# Nanobody substitutions against an Anisakis cullin domain

The target is the cullin neddylation domain-containing protein of Anisakis simplex, possibly just one domain of it.

Target sequence: MQNGKEQNRGRINLIGRLQLSTEPSHQAEHDDIIALRVFRIQEAIVKVMKVRKKCQSAQLQTELIELLKHMFQPSRKLIKEQIEWLIENRFIARDPSDFNTFLYVS

Starting nanobody, numbered sequentially along the chain: QVQLQESGGGLVQAGGSLRLSCKASGITFRDYKMTWYRQAPGKERELVALISRGGKTPTVDSVKGRFTISRDNVQNTVYLEMNNLKPEDTAVYYCNAAKLHEPSSYWGQGTQVTVSS

Predicted starting complex, target first:
């Protein structure tokens, strides 16, 4: 049983979060969670693509969800957004012969 | 007009230190997450470190414990403190500014870091 500091921190955090739920600092905390998730999704996409070199969209989605689920449940929308950002910025590419296949750029 | 300008790169011996800066103008800087990427010749641009609006600072494993990212919202500047530099850290370092869920982001021109053995 963790006592004292953790219990006090928990109560202060709960009260503080309720007090701050409508303030700009609460929005910044929400954005922090999403930024951390996006960072890990982006990192994971590149790791998988470095190993596989070539990967279909559905396979990549499934593999990322499995890889990340122990940390958080990644949304398919966030994954798609990061894949498209990485393509736009030339970290990975689409296979010119198959729109649904991604290639690692090295 | 939005501008990101990196500085602080240079030539350093292995084991040395550098501090990179990226000064932003034309944005409400405190609303942006800031990310450092790097690109070695002939390689893909790779993620290095991020600082969120609220100050969370994830890094990739290859630089963990050696690189520290920080921000100054008064000076509109993000920093990358690089310690114990290795030849494999040689790259052009780019800063990137983005708001979450927005399709566009802004890139700096890059600053060269060269680590000799």
């Amino acid at each position: 049983m963790q006592n004292g500091k953790e219990q006090n921190r928990g109560r202060i955090n709960l009260i503080g979060r309720l007090q701050l739920s409508t303030e700009p600092s609460h929005q910044a905390e929400h954005d922090d969670i999403i930024a951390l998730r996006v960072f890990r999704i982006q990192e994971a996409i590149v790791k998988v693509m470095k190993v596989r070199k070539k990967c279909q969209s559905a396979q990549l989605q499934t593999e990322l969800i499995e890889l990340l689920k122990h940390m958080f449940q990644p949304s398919r929308k966030l994954i798609k957004e990061q894949i498209e950002w990485l393509i736009e910025n030339r970290f990975i590419a689409r296979d010119p012969s198959d729109f649904n296949t991604f290639l690692y750029v090295s | 007009q939005v501008q990101l300008q990196e500085s602080g790169g240079g030539l350093v011996q292995a084991g040395g230190s550098l501090r990179l800066s990226c000064k932003a103008s034309g944005i409400t800087f405190r609303d942006y997450k800031m990310t450092w990427y790097r690109q070695a010749p002939g390689k893909e641009r790779e993620l290095v470190a991020l600082i969120s609006r609220g100050g969370k600072t994830p890094t990739v494993d290859s630089v963990k414990g050696r690189f520290t990212i920080s921000r100054d919202n008064v000076q509109n500047t993000v920093y990358l403190e690089m310690n114990n530099l290795k030849p494999e850290d040689t790259a052009v370092y780019y800063c990137n500014a983005a708001k979450l869920h927005e399709p566009s982001s802004y890139w700096g021109q890059g600053t060269q870091v060269t680590v000799s053995s």

All structures and binding outcomes here came from computation, and none was measured.

1. The first design made L50M+R53S+K56R in the nanobody's CDR2. L50 had rested on target F39, R53 had formed a salt bridge with D31, and K56 had lain against D32 and L36. Predicted binding was stronger, and this design became the incumbent. M50 also reached target A35, S53 gave up the D31 bridge, and R56 formed one with D32. Added nonpolar contact and the relocated charge pair may have outweighed the loss.

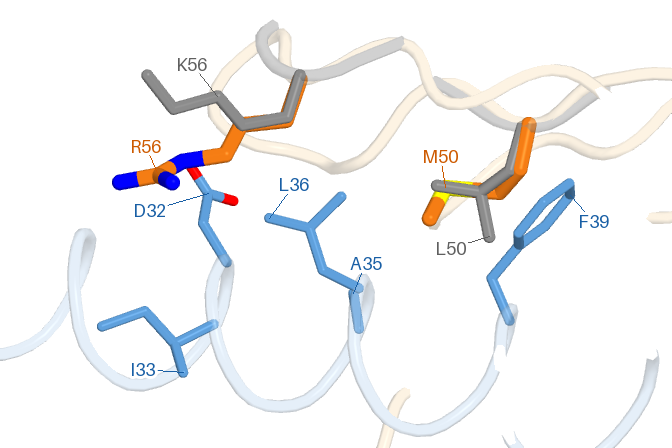
K56R and L50M near target D32, A35, L36 and F39, with old side chains gray, new ones orange and target residues blue. Dashes in these pictures mark polar contacts in a single prediction; only those that persist from model to model count as bonds in the text.

2. S53I+P58F+N96D altered CDR2 and CDR3. P58 had sat against target L36 and F39, while S53 and N96 only grazed D32 and W85, respectively. The design was predicted to bind far worse. F58 added target A35 and D96 hydrogen-bonded to W85, but the nanobody's framework lost hydrogen bonds to target Q42 and Y104, suggesting that it had shifted.

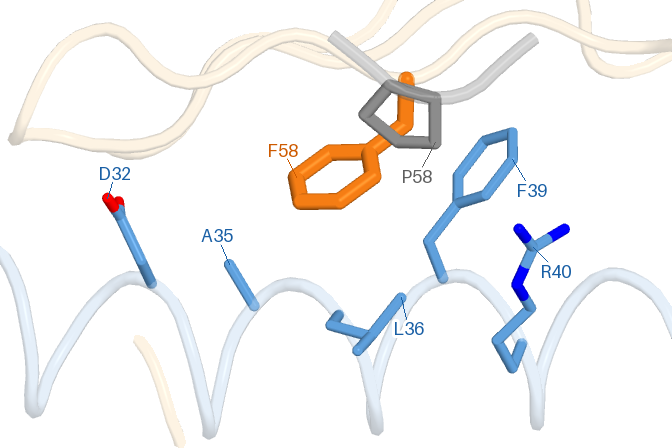
P58F beside target A35, L36 and F39.

3. In S53E+N96V+L100W, two peripheral residues changed along with CDR3's L100, which had nestled against target D31, I34 and A35. The set was expected to reduce affinity sharply. No reliable complex emerged, but tryptophan may have been too bulky, or glutamate repelled by target D31 and D32.

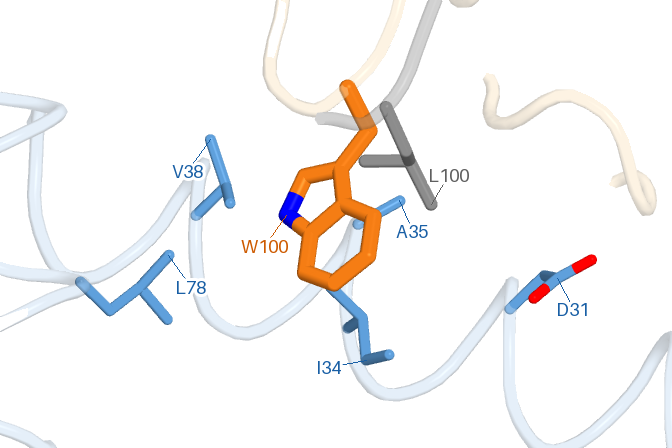
L100W with target D31, I34 and A35.

4. R56Y+T59S+P103T replaced the arginine paired with target D32, plus CDR2's T59, which skimmed target F39 and R40, and CDR3's P103, which skimmed W85 and E88. This was expected to be a weaker binder. T103 leaned on target E88, and Y56 still covered D32 and L36, but the neutral ring could not form a salt bridge, a plausible cost.

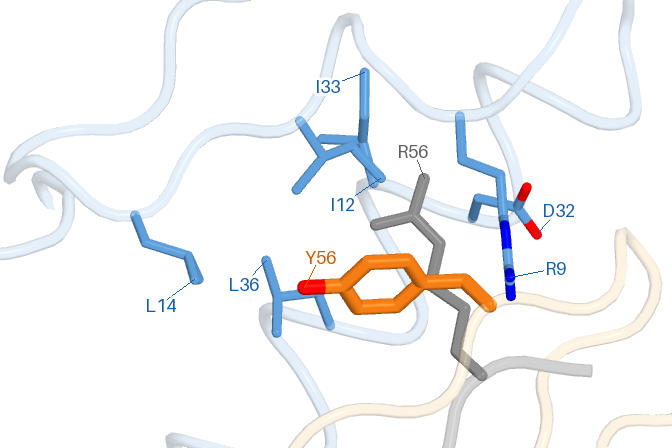
R56Y next to target D32 and L36.

5. Next came G55A+H101Y+P103E. CDR2's G55 had brushed target D32, CDR3's H101 had lain against I34, and P103 had been near E88. Predicted binding was much weaker. The complex was too uncertain to interpret, although a glutamate near target E88 could have caused repulsion.

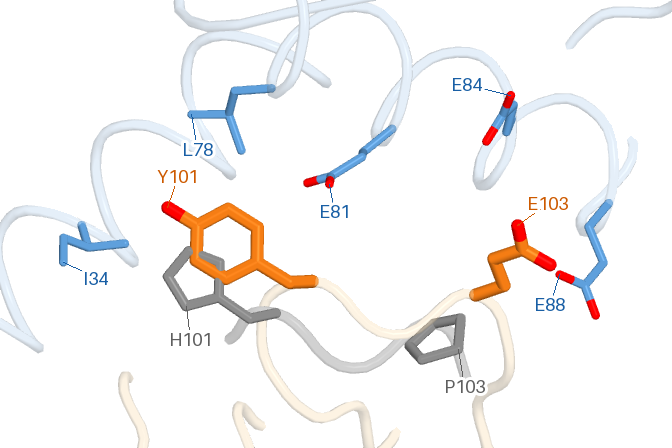
P103E and H101Y near target I34, E81 and E88.

6. G54S+L100I+S105P changed the CDR2 glycine whose backbone hydrogen-bonded to target D32, the leucine against I34, and a CDR3 serine grazing W85. The design was predicted to bind much worse. S54 and I100 kept the same partners, and P105 settled against target W85, while framework hydrogen bonds to target Y104 and N89 disappeared. The local contacts did not explain so large a drop.

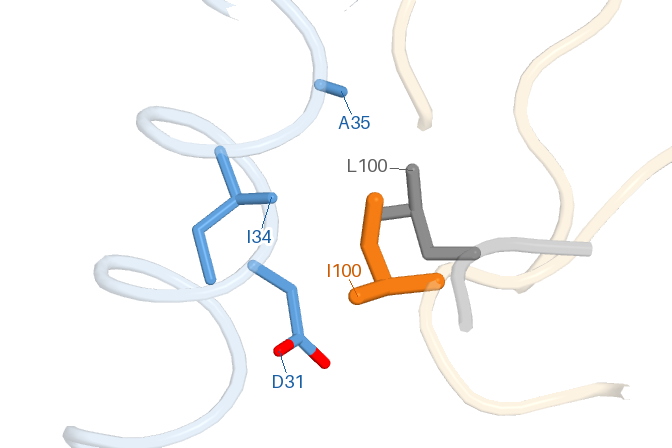
L100I against target D31, I34 and A35.

7. K33V+G54S+S105F involved CDR1's K33, lightly touching target A35 and V38, along with G54 at D32 and S105 near W85. It was expected to be a far weaker binder. No trustworthy placement was found. The recurrence of G54S hinted that the loop needed glycine's backbone freedom.

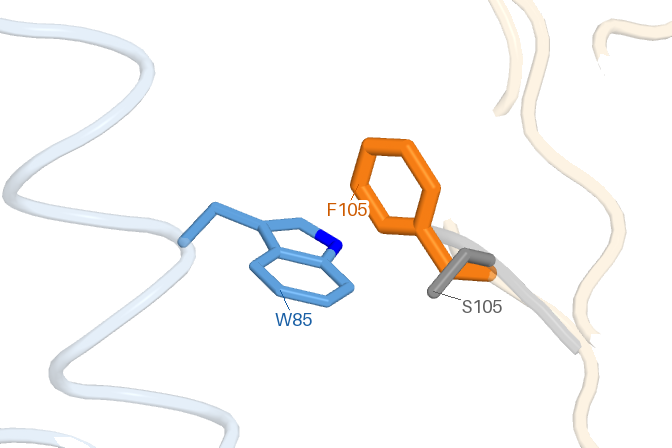
S105F near target W85, with the variant overlaid on the earlier design's pose.

8. K33Y+M50L+P58V addressed the same lysine, the methionine on target A35 and F39, and the proline on L36 and F39. These substitutions were expected to enhance affinity, and the design became the incumbent. Y33 lay firmly against target A35 and V38, while L50 and V58 kept their predecessors' partners, and nanobody V60 gained contact with target F39. Fuller coverage of this nonpolar helix face probably helped, though no substitution was tested alone.

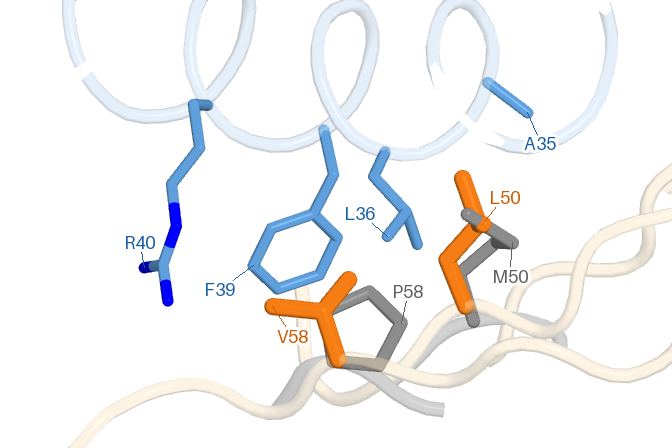
M50L and P58V against target A35, L36 and F39.

9. R56P+T59S+L100W changed R56, now salt-bridged to target E29 and lying along D32 and L36, together with peripheral T59 and the leucine at target I34. Predicted binding was far weaker. As with the earlier L100W design, no dependable complex formed. Proline also removed a charge and may have strained CDR2.

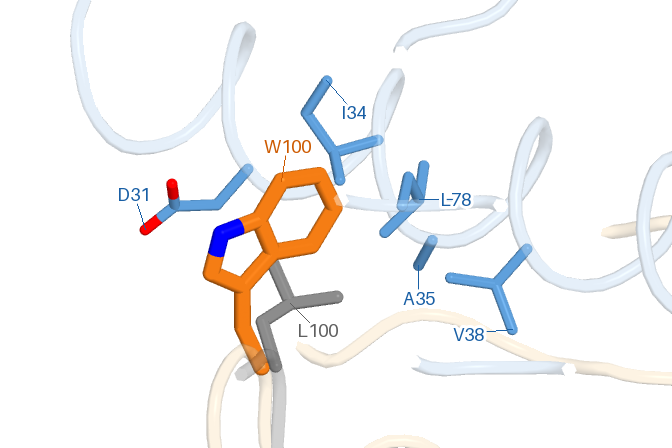
L100W near target D31, I34 and A35, with the variant superimposed on the earlier design's pose.

10. L50Q+S52P+T59Y stayed within CDR2, where L50 had covered target A35 and F39, S52 had hydrogen-bonded to D32, and T59 had skimmed F39 and R40. The result was predicted to bind far worse. Q50 hydrogen-bonded to the backbone of target A35, and loop backbone bonds to D32 replaced the serine's. A polar amide against target F39, or a rigid proline in the loop, may have cost more than those bonds returned.

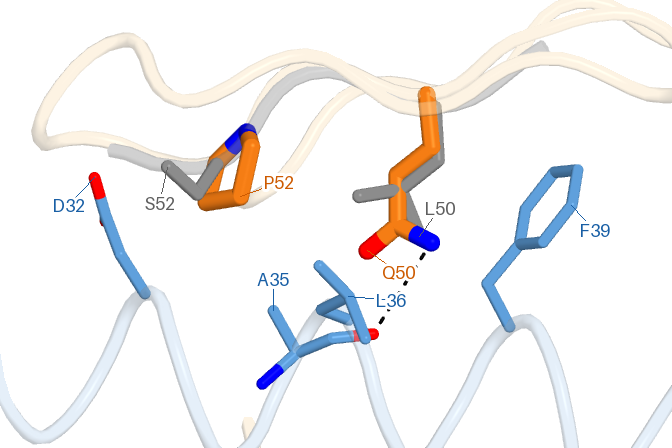
L50Q and S52P beside target D32, A35 and F39.

11. L50Y+V58F+S105H replaced two aliphatic residues on target F39 and the serine now hydrogen-bonded to W85. The combination was expected to reduce affinity greatly. Its placement was unreliable, though two added rings could have crowded target F39.

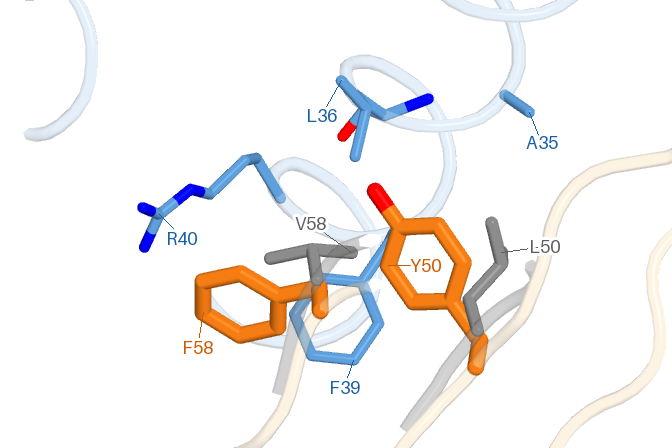
L50Y and V58F around target A35, L36 and F39.

12. With G55S+L100G+S105L, the changes fell on the glycine near target D32, the leucine on D31, I34 and A35, and the serine bonded to W85. Predicted binding was much weaker. G100 scarcely reached the target, and neither S55 nor L105 held a stable contact. Losing both the leucine's packing and the serine's hydrogen bond was a likely cause.

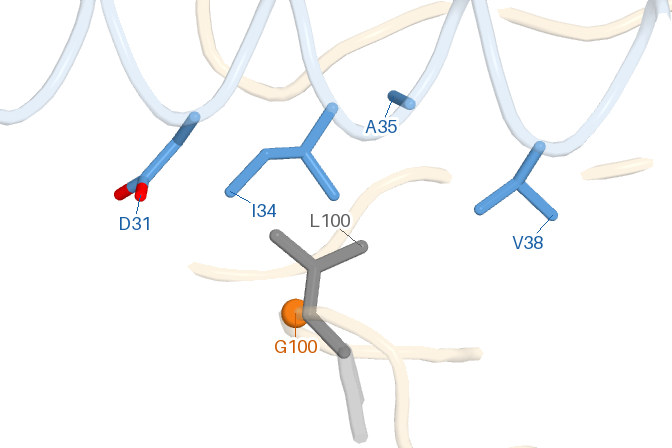
L100G opposite target D31, I34, A35 and V38.

13. Y33F+S52A+T57F altered the tyrosine on target A35 and V38, the serine bonded to D32, and a CDR2 threonine grazing L36. The design was predicted to bind about as well as the incumbent, which stayed. F33 kept both partners and F57 remained peripheral. A52 lost the hydrogen bond, but nanobody G55 and R56 formed backbone bonds to target D32, and R56 a salt bridge, perhaps compensating.

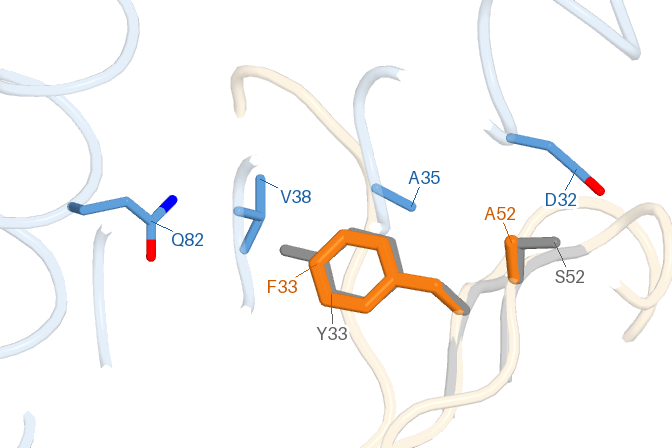
Y33F and S52A near target D32, A35 and V38.

14. G54Y+V58Y+T59V changed the glycine bonded to target D32, the valine on L36 and F39, and its peripheral neighbor. This was expected to be a much weaker binder. Y54 met target A28 and D31 but lost the D32 bond. Y58 kept its partners, yet contacts with target A35, Q42 and E43 dropped away elsewhere, as if the rings had displaced the nanobody.

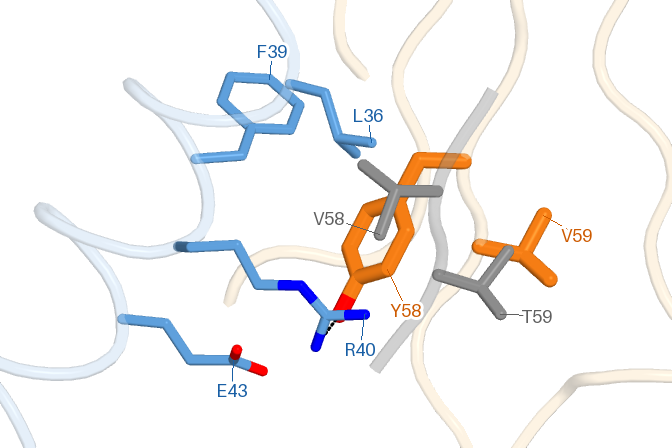
V58Y and T59V beside target L36, F39 and R40.

15. S53T+R56K+V58P replaced the serine near target D32, the arginine paired with E29, and the valine on L36 and F39. Predicted binding was far weaker. T53 remained marginal and P58 kept the valine's partners, but K56 lacked the salt bridge, and nanobody Y33 and L50 both lost target A35. These losses may have added up, though the drop was surprising for such mild changes.

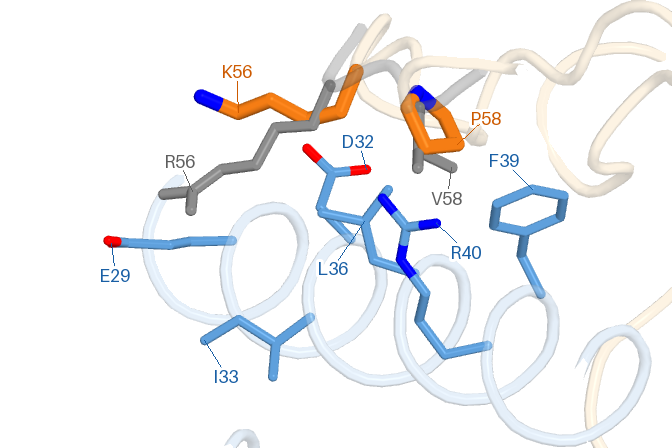
V58P and R56K with target E29, D32, L36 and F39.

16. In S53V+T57K+L100F, the outgoing serine and threonine had brushed target D32 and L36, and the leucine had covered D31, I34 and A35. The design was predicted to bind worse. V53 gained a backbone bond to target D32, and F100 kept the leucine's partners. However, nanobody H101 lost its hydrogen bond and packing with target E81, possibly because the neighboring ring nudged CDR3.

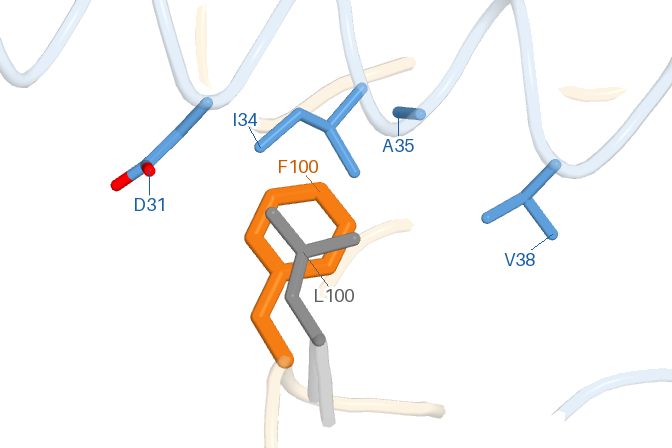
L100F against target D31, I34 and A35.

17. L50Y+R56L+N96K replaced the leucine on target A35 and F39, the arginine paired with E29, and the asparagine near W85. The substitutions were expected to reduce affinity severely. Again, a design containing L50Y gave no credible complex, consistent with limited room there, though the other changes could also have contributed.

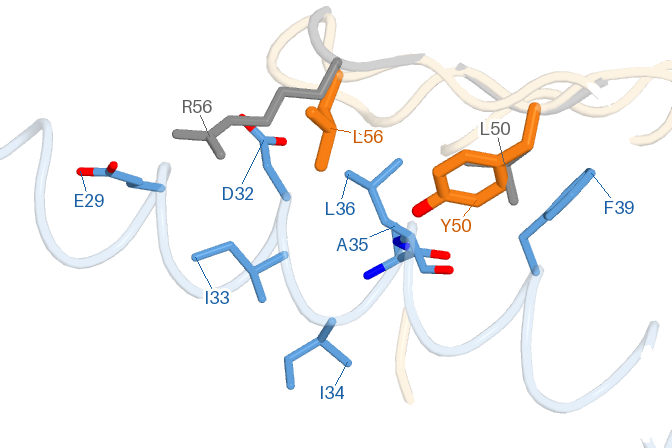
L50Y and R56L near target E29, D32, A35 and F39, with the variant overlaid on the earlier design's pose.

18. R56K+V58K+T59N changed CDR2's contacts with target E29, D32, L36 and F39, plus the threonine skimming F39 and R40. Predicted binding was essentially unchanged, so the incumbent remained. K56 lost the E29 bridge, suggesting that it was dispensable. K58 lay along target L36, F39 and R40, where its hydrocarbon stem may have stood in for valine despite the like charge of R40.

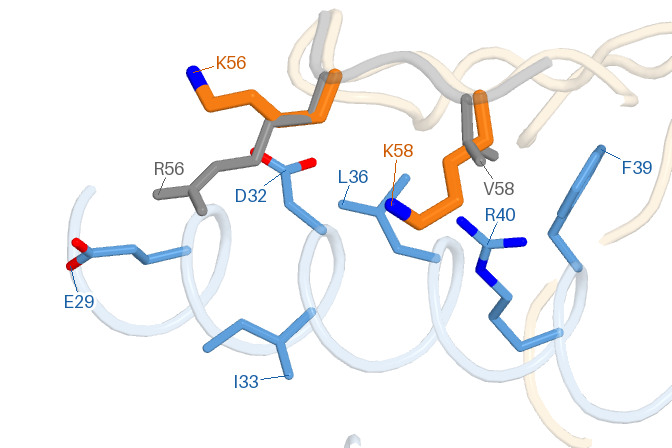
V58K and R56K near target E29, D32, L36, F39 and R40.

The best overall was design 8, carrying K33Y+R53S+K56R+P58V relative to the start. It had a confidently modelled interface and was predicted to bind far better than the starting nanobody.

Final sequence: QVQLQESGGGLVQAGGSLRLSCKASGITFRDYYMTWYRQAPGKERELVALISSGGRTVTVDSVKGRFTISRDNVQNTVYLEMNNLKPEDTAVYYCNAAKLHEPSSYWGQGTQVTVSS

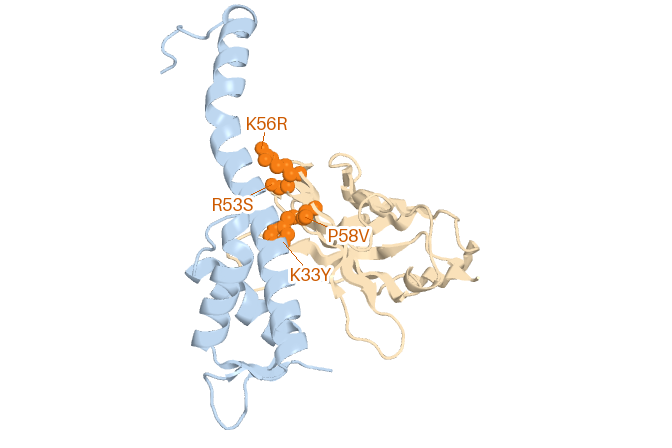
The final complex, with the target pale blue, the nanobody pale orange and side chains differing from the start as orange spheres.

The predictions favored close nonpolar coverage of the target helix bearing I34, A35, L36, V38 and F39. On the nanobody, that meant an aromatic ring at 33, leucine or methionine at 50, valine at 58 (lysine was tolerated) and leucine at 100. Near acidic target E29 and D32, they favored serine at nanobody position 53, glycines at 54 and 55, and a positive side chain at 56.

The unchanged nanobody framework carried the rest: Y37, R45, L47 and W107 against target F39, Q42, W85, N89 and F91, and E44 paired with target K50 and Y104. In CDR3, H101 and S105 hydrogen-bonded to target E81 and W85, respectively.

Because substitutions came in groups, the cautions are inferences. The predictions disfavored designs with aromatic rings at nanobody positions 50 or 58, a neutral residue at 56, or any tested replacement of G54, G55, N96, L100 or S105.